The target is an endonuclease domain-containing protein from Asticcacaulis machinosus.

Target sequence: MTNDMRCAAKALRADMSLPEMLVWTRLKQRIIGRPVFRRQYPIGPYVADFYCSRARLVIEIDGMAHDIGDRPERDIIRDKWLRDKGLEVYRIQATDVLANPVEVVEGIIVVTLNRLKLFTP

Starting nanobody, numbered sequentially along the chain: DVQLVESGGGLVQPGGSLRLSCAASESTFSNYYMAWYRQGPGEQRELVAVISSSGETIYADSVKGRFTISRDNAKNMVYLLMSNLRPEDTAVYYCNRPGGRPWGQGTQVTVSS

Modelled complex:
């Protein structure tokens, strides 16, 4: 039932961190020439923070303690799975978002637009 | 504590070459996109080149065909090989993650005859 899927998507959106919110509020704007992004997008066994299907680009915002503990091994497995499906992973530190979300979003747009050129003759 | 140290700048004649280096202290460096930026006198800092974690590269139109960005993940290094340098390439060059902070000291490249 579509209501169950809408409830699941709404619950995922409600679990959005501040860095994710700062990026999304800027990415969701419909500006001519800007690629379309989805947020909290399910891809196989994973949920991408943001995703642009035309650019085959997954965007991941890492927490401030990302590099501590066993998280790098899980990221390696996840990133390999995504790349095996033909997707690129653009990983962003949450602290960069908190310091300057405007510049981070501009970087996302630049990366995404250049990847679109790879797929557009 | 992330530290980025740029080096390799200098004074060079038009048509010359330089290789810039960026040393990163962070052990997870290989997981992130890295970029070179430059800032000329009185100008805004501008993006010059980007390299993905997997080695894919993107260049500003003004440097395409003349500059090559590369990385050595084992050494936590990013490089910018600059060829056929022009006076308008004169700037302080910085490396960082796209949108990252803080900025390092940068390395000065001066192209003059």
């Amino acid at each position: 039932m579509t209501n169950d899927m809408r409830c699941a998507a709404k619950a995922l959106r409600a679990d959005m961190s501040l860095p994710e919110m700062l990026v999304w509020t800027r990415l969701k704007q419909r500006i001519i020439g800007r690629p379309v992004f989805r947020r909290q997008y399910p891809i196989g066994p994973y949920v991408a923070d943001f995703y642009c299907s035309r650019a085959r680009l997954v965007i991941e915002i890492d927490g401030m303690a990302h590099d501590i503990g066993d998280r790098p091994e899980r990221d390696i497995i996840r990133d390999k799975w995504l790349r095996d499906k033909g997707l690129e992973v653009y990983r962003i530190q949450a602290t960069d978002v908190l310091a300057n979300p405007v510049e981070v979003v501009e970087g996302i747009i630049v990366v995404t637009l250049n990847r679109l050129k790879l797929f557009t003759p | 504590d992330v530290q980025l140290v740029e080096s390799g700048g200098g004074l060079v004649q038009p048509g010359g070459s330089l290789r810039l280096s960026c040393a990163a202290s962070e052990s997870t460096f290989s997981n992130y996109y890295m970029a070179w930026y430059r800032q000329g006198p009185g100008e805004q800092r501008e993006l010059v080149a980007v390299i993905s974690s997997s080695g894919e590269t993107i260049y500003a139109d003004s440097v395409k065909g003349r500059f090559t960005i590369s990385r050595d993940n084992a050494k936590n290094m990013v490089y910018l090989l600059m060829s056929n340098l022009r006076p308008e390439d004169t700037a302080v060059y910085y490396c960082n993650r796209p949108g990252g902070r803080p900025w390092g000291q940068g390395t000065q490249v001066t192209v003059s005859s």

All structures and binding outcomes here come from computation, not measurement.

## Round 1: Tyr32 and Arg101

Problem: The binder's Tyr32, in CDR1, hydrogen bonds to the target's Asp62 and rests against its Arg91, Ile92 and Gln93. Arg101, in CDR3, only grazes the target around Asp96 and Glu103. What follows from changing Tyr32 to Phe and Arg101 to Asp?

Solution: The variant is predicted to bind much more weakly, so the starting design remains the current lead. No reliable pose emerges. Phe lacks the hydroxyl for the hydrogen bond, and Asp brings negative charge near two acidic residues; either could be responsible.

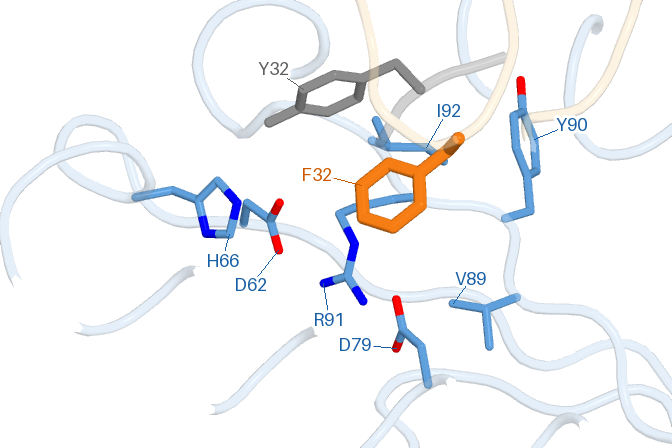
Tyr32 to Phe, overlaid on the earlier pose near Asp62 and Arg91, with the old side chain gray, the new one orange and target residues blue. Dashes in these pictures mark polar contacts in a single prediction; the text goes by what most predictions agree on, which may be fewer bonds.

## Round 2: Ile58

Problem: In CDR2, Ile58 lies against Asn114 on a target helix. How does Ile58 to Tyr fare?

Solution: It ranks higher and becomes the current lead. Tyr58 keeps Asn114 and also reaches the target's Arg115 and Leu118, so the broad ring probably helps by covering more of the helix. Elsewhere, the binder's Pro98 gains contacts with the target's Tyr90 and Val111, while Tyr33 loses its hydrogen bond to the target's Glu88.

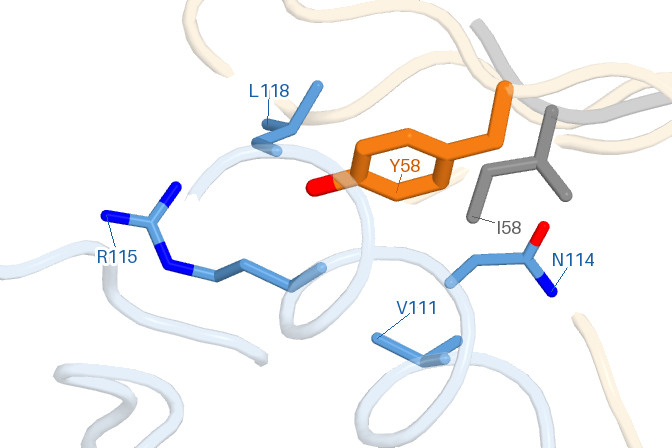
Ile58 to Tyr beside the target's Asn114, Arg115 and Leu118.

## Round 3: Tyr58 and Pro98

Problem: Tyr58 now spans that helical patch. Pro98, in CDR3, touches the target's Val111 and makes a backbone hydrogen bond to its Tyr90. What do Tyr58 to Trp and Pro98 to Ala do?

Solution: The pair comes out far behind in the prediction and is dropped. The complex cannot be modelled with confidence. Trp may be too bulky, or the loop may need proline's rigidity.

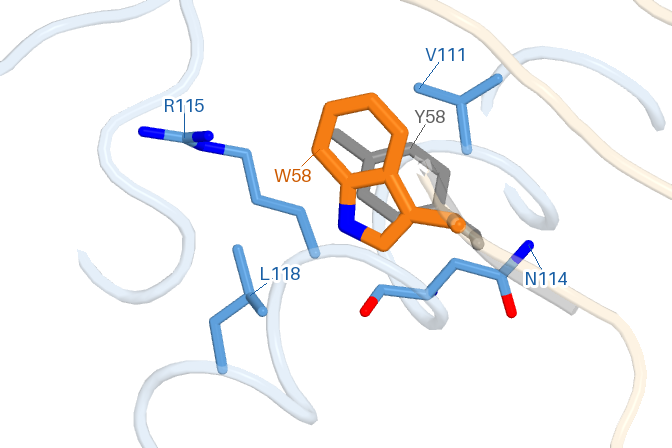
Tyr58 to Trp near the target's Val111, Asn114 and Arg115.

## Round 4: Thr28 and Tyr58

Problem: Thr28, in CDR1, just brushes the target's Gln93, while Tyr58 covers its Asn114, Arg115 and Leu118. What about Thr28 to Ser with Tyr58 to Ile?

Solution: This is a poorer predicted binder, and the lead stands. Ser28 makes no lasting contact. Ile58 touches Val111 and Asn114 but gives up Arg115 and Leu118, although the bond from Tyr33 to the target's Glu88 returns. Shorter reach at 58 is the likely cost, in line with round 2.

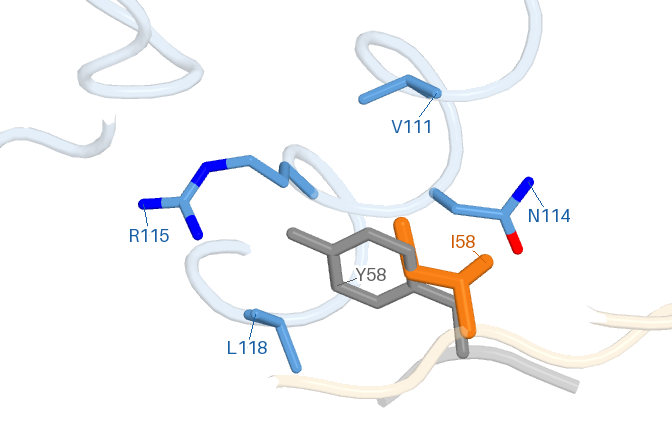
Tyr58 to Ile beside the target's Val111, Asn114, Arg115 and Leu118.

## Round 5: Asn31 and Tyr33

Problem: In CDR1, Asn31 hardly meets the target's Arg91, and Tyr33 sits against its Tyr90 and Val111. Where do Asn31 to Leu and Tyr33 to Met leave the design?

Solution: It is predicted to bind more tightly, and both changes enter the current lead. Leu31 rests on the target's Asp75, Met33 keeps both of tyrosine's partners, and Pro98 now packs against Tyr90 too. Flexible Met may let the surfaces settle closer, though the credit cannot be divided between the changes.

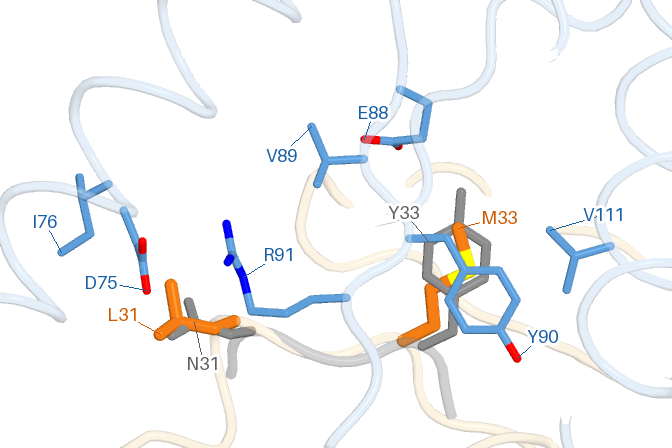
Asn31 to Leu and Tyr33 to Met near the target's Asp75, Tyr90 and Val111.

## Round 6: Leu31 and Gly99

Problem: Leu31 leans on the target's Asp75, and Gly99, in CDR3, skims its Asp96, Glu103 and Val104. What comes of Leu31 to Ile and Gly99 to Phe?

Solution: The variant ranks far lower and is set aside. Ile31 trades Asp75 for Arg91, and Phe99 presses against the target's Glu103 and Gly107. Ile branches close to the backbone and Phe is far larger than Gly, so either might strain its loop.

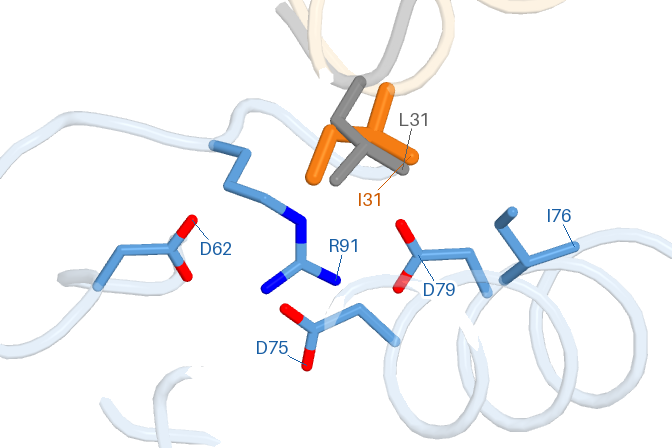
Leu31 to Ile near the target's Asp75 and Arg91.

## Round 7: Ser52 and Ser54

Problem: These CDR2 serines both hydrogen bond to Glu88 on a target strand, and Ser54 also touches the target's Arg83. What happens with Ser52 to Leu and Ser54 to Ala?

Solution: The prediction is about level, so the lead keeps its serines. Leu52 packs against Glu88 and Tyr90, and Ala54 stays on Arg83. Tyr58 gains a hydrogen bond to the target's Arg115, while Leu31, Met33 and Pro98 each lose a contact. The serine hydrogen bonds appear replaceable, perhaps because water solvates Glu88 equally well.

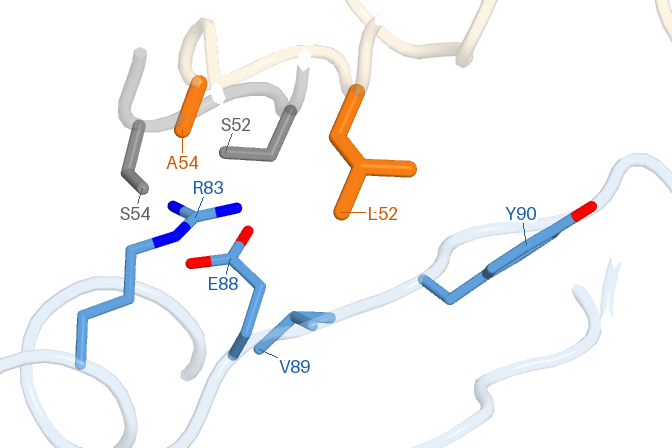
Ser52 to Leu and Ser54 to Ala beside the target's Arg83, Glu88 and Tyr90.

## Round 8: Ser52 and Gly99

Problem: Ser52 bonds to the target's Glu88, and Gly99 lies at the edge of its Glu103 and Val104. How do Ser52 to His and Gly99 to His compare with the lead?

Solution: They are computed to be strongly unfavorable and are not kept. No dependable pose is found. Both variants with a ring at 99 fall far behind, suggesting limited room, but each carries a second change.

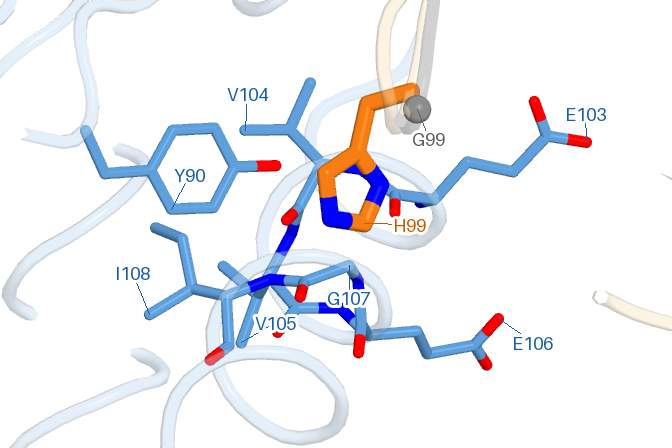
Gly99 to His, overlaid on the earlier pose near the target's Glu103, Val104 and Gly107.

## Round 9: Ser54 and Tyr58

Problem: Ser54 meets the target's Arg83 and Glu88, and Tyr58 lies on its Asn114 and Arg115. What is the effect of Ser54 to Thr with Tyr58 to Ser?

Solution: The result is a much poorer predicted binder, leaving the lead in place. Thr54 preserves serine's contacts, whereas Ser58 touches Val110 and Asn114 and loses Arg115. That points to the missing ring as the likelier cause.

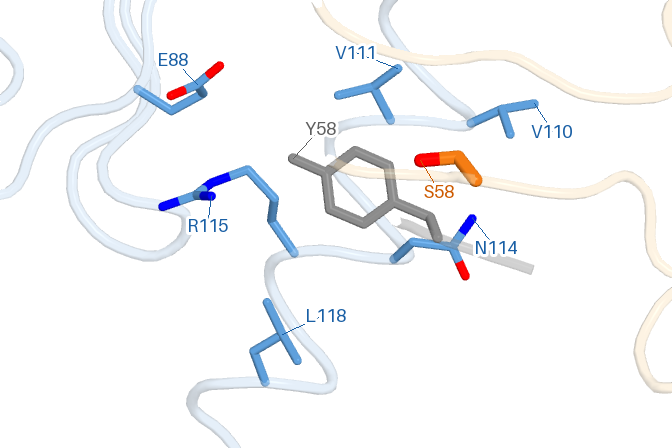
Tyr58 to Ser near the target's Val110, Asn114 and Arg115.

## Round 10: Ser54

Problem: Ser54 packs against the target's Arg83 and hydrogen bonds to its Glu88. What does Ser54 to Gly do by itself?

Solution: It ranks about the same, and Ser54 stays. Gly54 scarcely reaches either residue. As round 7 suggests, this hydrogen bond seems to contribute little.

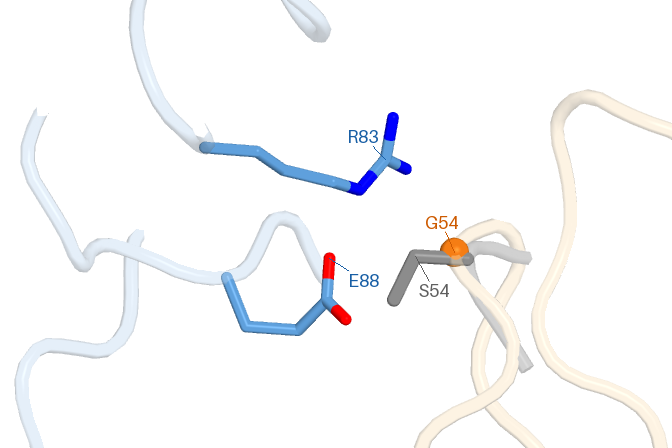
Ser54 to Gly beside the target's Arg83 and Glu88.

## Round 11: Ser53

Problem: Ser53, in CDR2, hydrogen bonds to the target's Arg83. How does the design respond to Ser53 to Met?

Solution: Predicted binding is much weaker, and the change is discarded. Met53 reaches the target's Val89 without the bond to Arg83. Met33 picks up the target's Glu88, and the binder's Arg97 loses its hydrogen bond to Gln93. The long side chain may nudge the whole nanobody out of position.

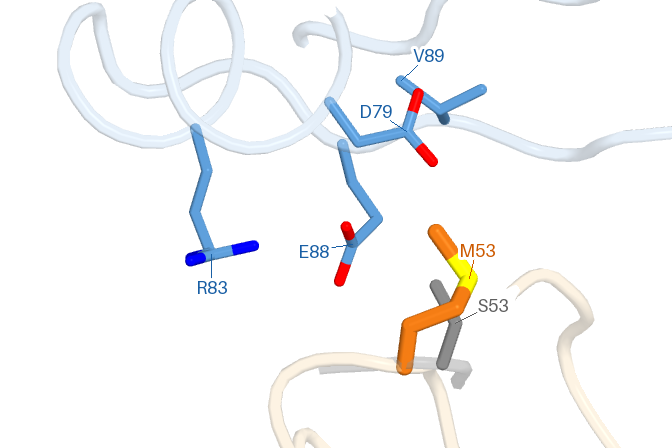
Ser53 to Met near the target's Arg83 and Val89.

## Round 12: Ser53 and Tyr59

Problem: Ser53 holds its bond to the target's Arg83, while Tyr59, also in CDR2, grazes the target's Asn114. What about Ser53 to Leu and Tyr59 to Arg?

Solution: This pair comes out behind in the prediction, so the lead is unchanged. Arg59 remains peripheral, and Leu53 moves onto the target's Val89, as Met did. Leu31 gains a backbone hydrogen bond to the target's Arg91, and Met33 meets its Glu88. Bulk at 53 is again the probable drawback.

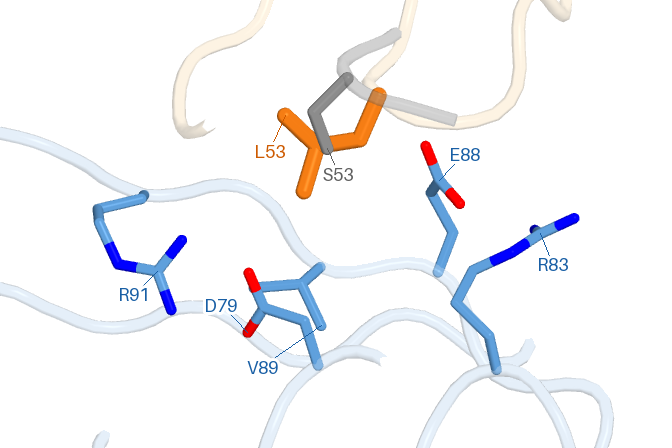
Ser53 to Leu near the target's Arg83 and Val89.

## Round 13: Tyr58

Problem: Tyr58 rests on the target's Asn114 and Arg115. Where does Tyr58 to Arg rank?

Solution: It ranks far lower, and Tyr58 is retained. The variant has no convincing pose. Arg removes the aromatic ring and brings positive charge toward Arg115, both plausible penalties.

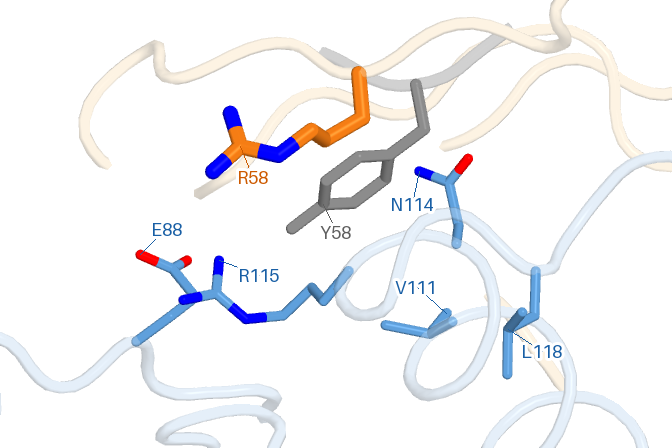
Tyr58 to Arg near the target's Asn114 and Arg115.

## Round 14: Leu31 and Ser53

Problem: Leu31 touches the target's Asp75, and Ser53 bonds to its Arg83. What follows from Leu31 to Ile with Ser53 to Leu?

Solution: The combination is computed to be very unfavorable and goes no further. Ile31 again shifts to the target's Arg91. Leu53 lies against Arg83 without a hydrogen bond, and Ser54 loses its contact there. Crowding at 53 would fit rounds 11 and 12, though Ile31 may share the blame.

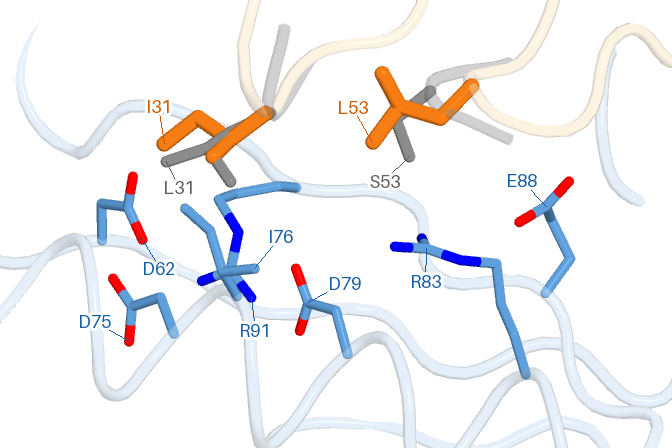
Leu31 to Ile and Ser53 to Leu near the target's Asp75, Arg83 and Arg91.

## Round 15: Ser52

Problem: Ser52 both touches and hydrogen bonds to the target's Glu88. How does Ser52 to Lys turn out?

Solution: It is predicted to bind far more weakly and is left behind. Although Lys could in principle pair with Glu88, no trustworthy pose forms. Since Leu is tolerated in round 7, size alone is an unlikely explanation; a long, charged side chain may be costly to bury here.

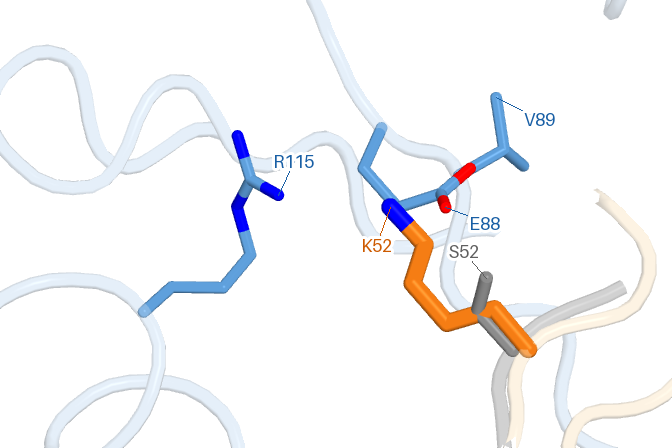
Ser52 to Lys, overlaid on the earlier pose near the target's Glu88 and Arg115.

## Round 16: Leu31 and Tyr58

Problem: Leu31 sits on the target's Asp75, and Tyr58 on its Asn114 and Arg115. What do Leu31 to Ile and Tyr58 to Lys give?

Solution: They give a far poorer predicted binder, and the lead holds. The pose is uncertain. Lys58 probably shares the drawbacks of Arg58, but Ile31 also appears only in variants that fall far behind.

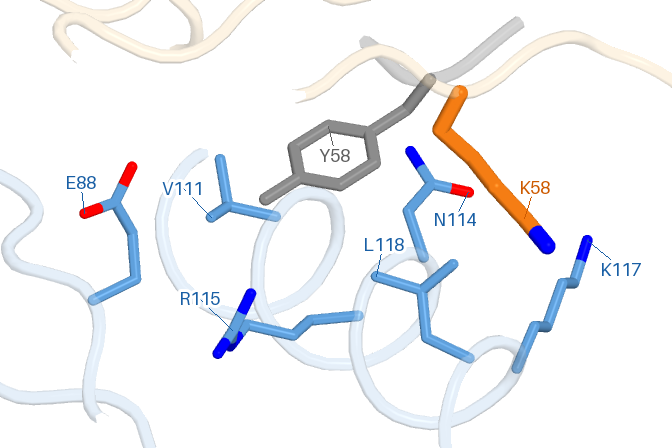
Tyr58 to Lys near the target's Asn114, Arg115 and Lys117.

## Round 17: Met33 and Ser53

Problem: Met33 packs against the target's Tyr90 and Val111, and Ser53 bonds to its Arg83. What happens with Met33 to Asn and Ser53 to Gly?

Solution: The pair comes out ahead in the prediction and becomes the current lead. Asn33 keeps Tyr90 and hydrogen bonds to the backbone of the target's Arg91, while Gly53 has no persistent contact. The backbones of Tyr59 and Gly99 gain hydrogen bonds to the target's Asn114 and Asn100, respectively. The binder's Glu56 loses its salt bridge with Arg115 and settles against Glu88, and Pro98 stops packing on Tyr90. An amide suits a strand's exposed backbone and may explain the gain, but neither change is tested alone.

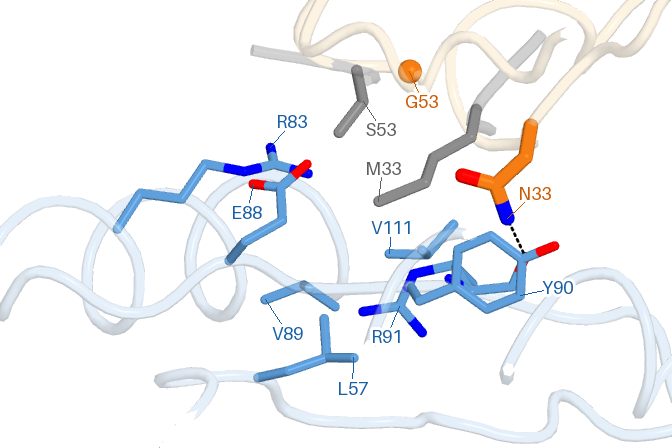
Met33 to Asn and Ser53 to Gly near the target's Arg83, Tyr90 and Arg91.

## Round 18: Tyr58

Problem: Tyr58 now covers the target's Val111, Asn114 and Arg115. What is the effect of Tyr58 to Glu?

Solution: The change is computed to be strongly unfavorable, so Tyr58 stays. No reliable pose appears, despite the chance of pairing with Arg115. With both charges faring badly, this patch seems to favor an uncharged packing surface.

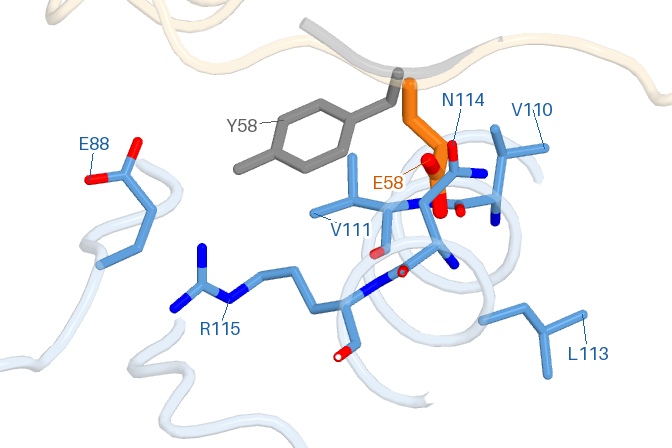
Tyr58 to Glu, overlaid on the earlier pose near the target's Val111, Asn114 and Arg115.

## Round 19: Gly53

Problem: Gly53 has no regular contact with the target. How does Gly53 to Thr fare?

Solution: It ranks higher and becomes the current lead. Thr53 makes no steady contact either, so its contacts do not explain the gain. Elsewhere, Arg97 packs against the target's Asp96, and Glu56 eases away from the like-charged Glu88. Thr may steady CDR2 without the bulk of Leu or Met.

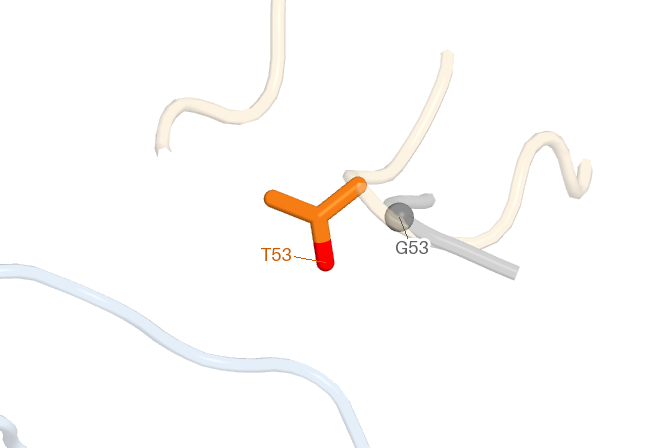
Gly53 to Thr, with no target residue close enough to be drawn.

## The final design

The round 19 design is the best overall, with a confidently modelled interface and far tighter predicted binding than the start. It carries Asn31 to Leu, Tyr33 to Asn, Ser53 to Thr and Ile58 to Tyr.

Final sequence: DVQLVESGGGLVQPGGSLRLSCAASESTFSLYNMAWYRQGPGEQRELVAVISTSGETYYADSVKGRFTISRDNAKNMVYLLMSNLRPEDTAVYYCNRPGGRPWGQGTQVTVSS

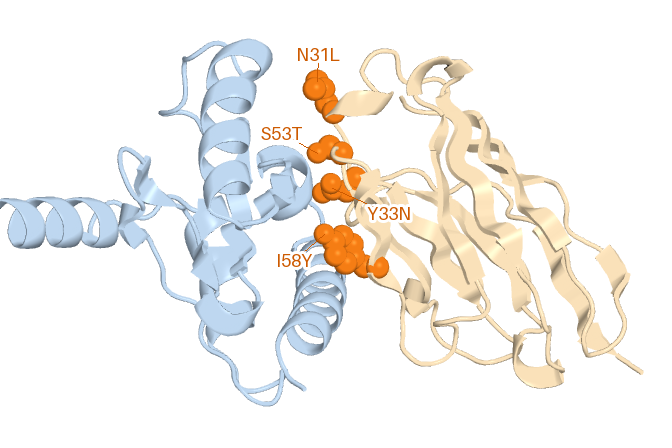
The final complex, with the target pale blue, the binder pale orange and side chains that differ from the start as orange spheres.

## What this target wants

The predictions favor a binder that engages both a helix and a strand. On the helix, the target's Val111, Asn114 and Arg115 prefer Tyr at binder position 58 to every alternative tried. On the strand, Asn33 packs against the target's Tyr90 and bonds to its Arg91 backbone, flanked by the binder's Tyr32 on Gln93 and Ser52 on Tyr90. The final model also pairs the binder's Arg97, Arg101 and Asp61 with the target's Asp96, Glu103 and Lys117, respectively, though no round isolates these salt bridges.

The predictions favor a compact residue at binder position 53, with Thr ahead of Gly, and tolerate small residues at 54. They disfavor charge at 58, Lys at 52 and long hydrophobic side chains at 53. On evidence from paired changes only, they also argue for keeping Leu31, Tyr32, Pro98, Gly99 and Arg101, and for avoiding Ile at 31, Ser or Trp at 58, and rings at 99.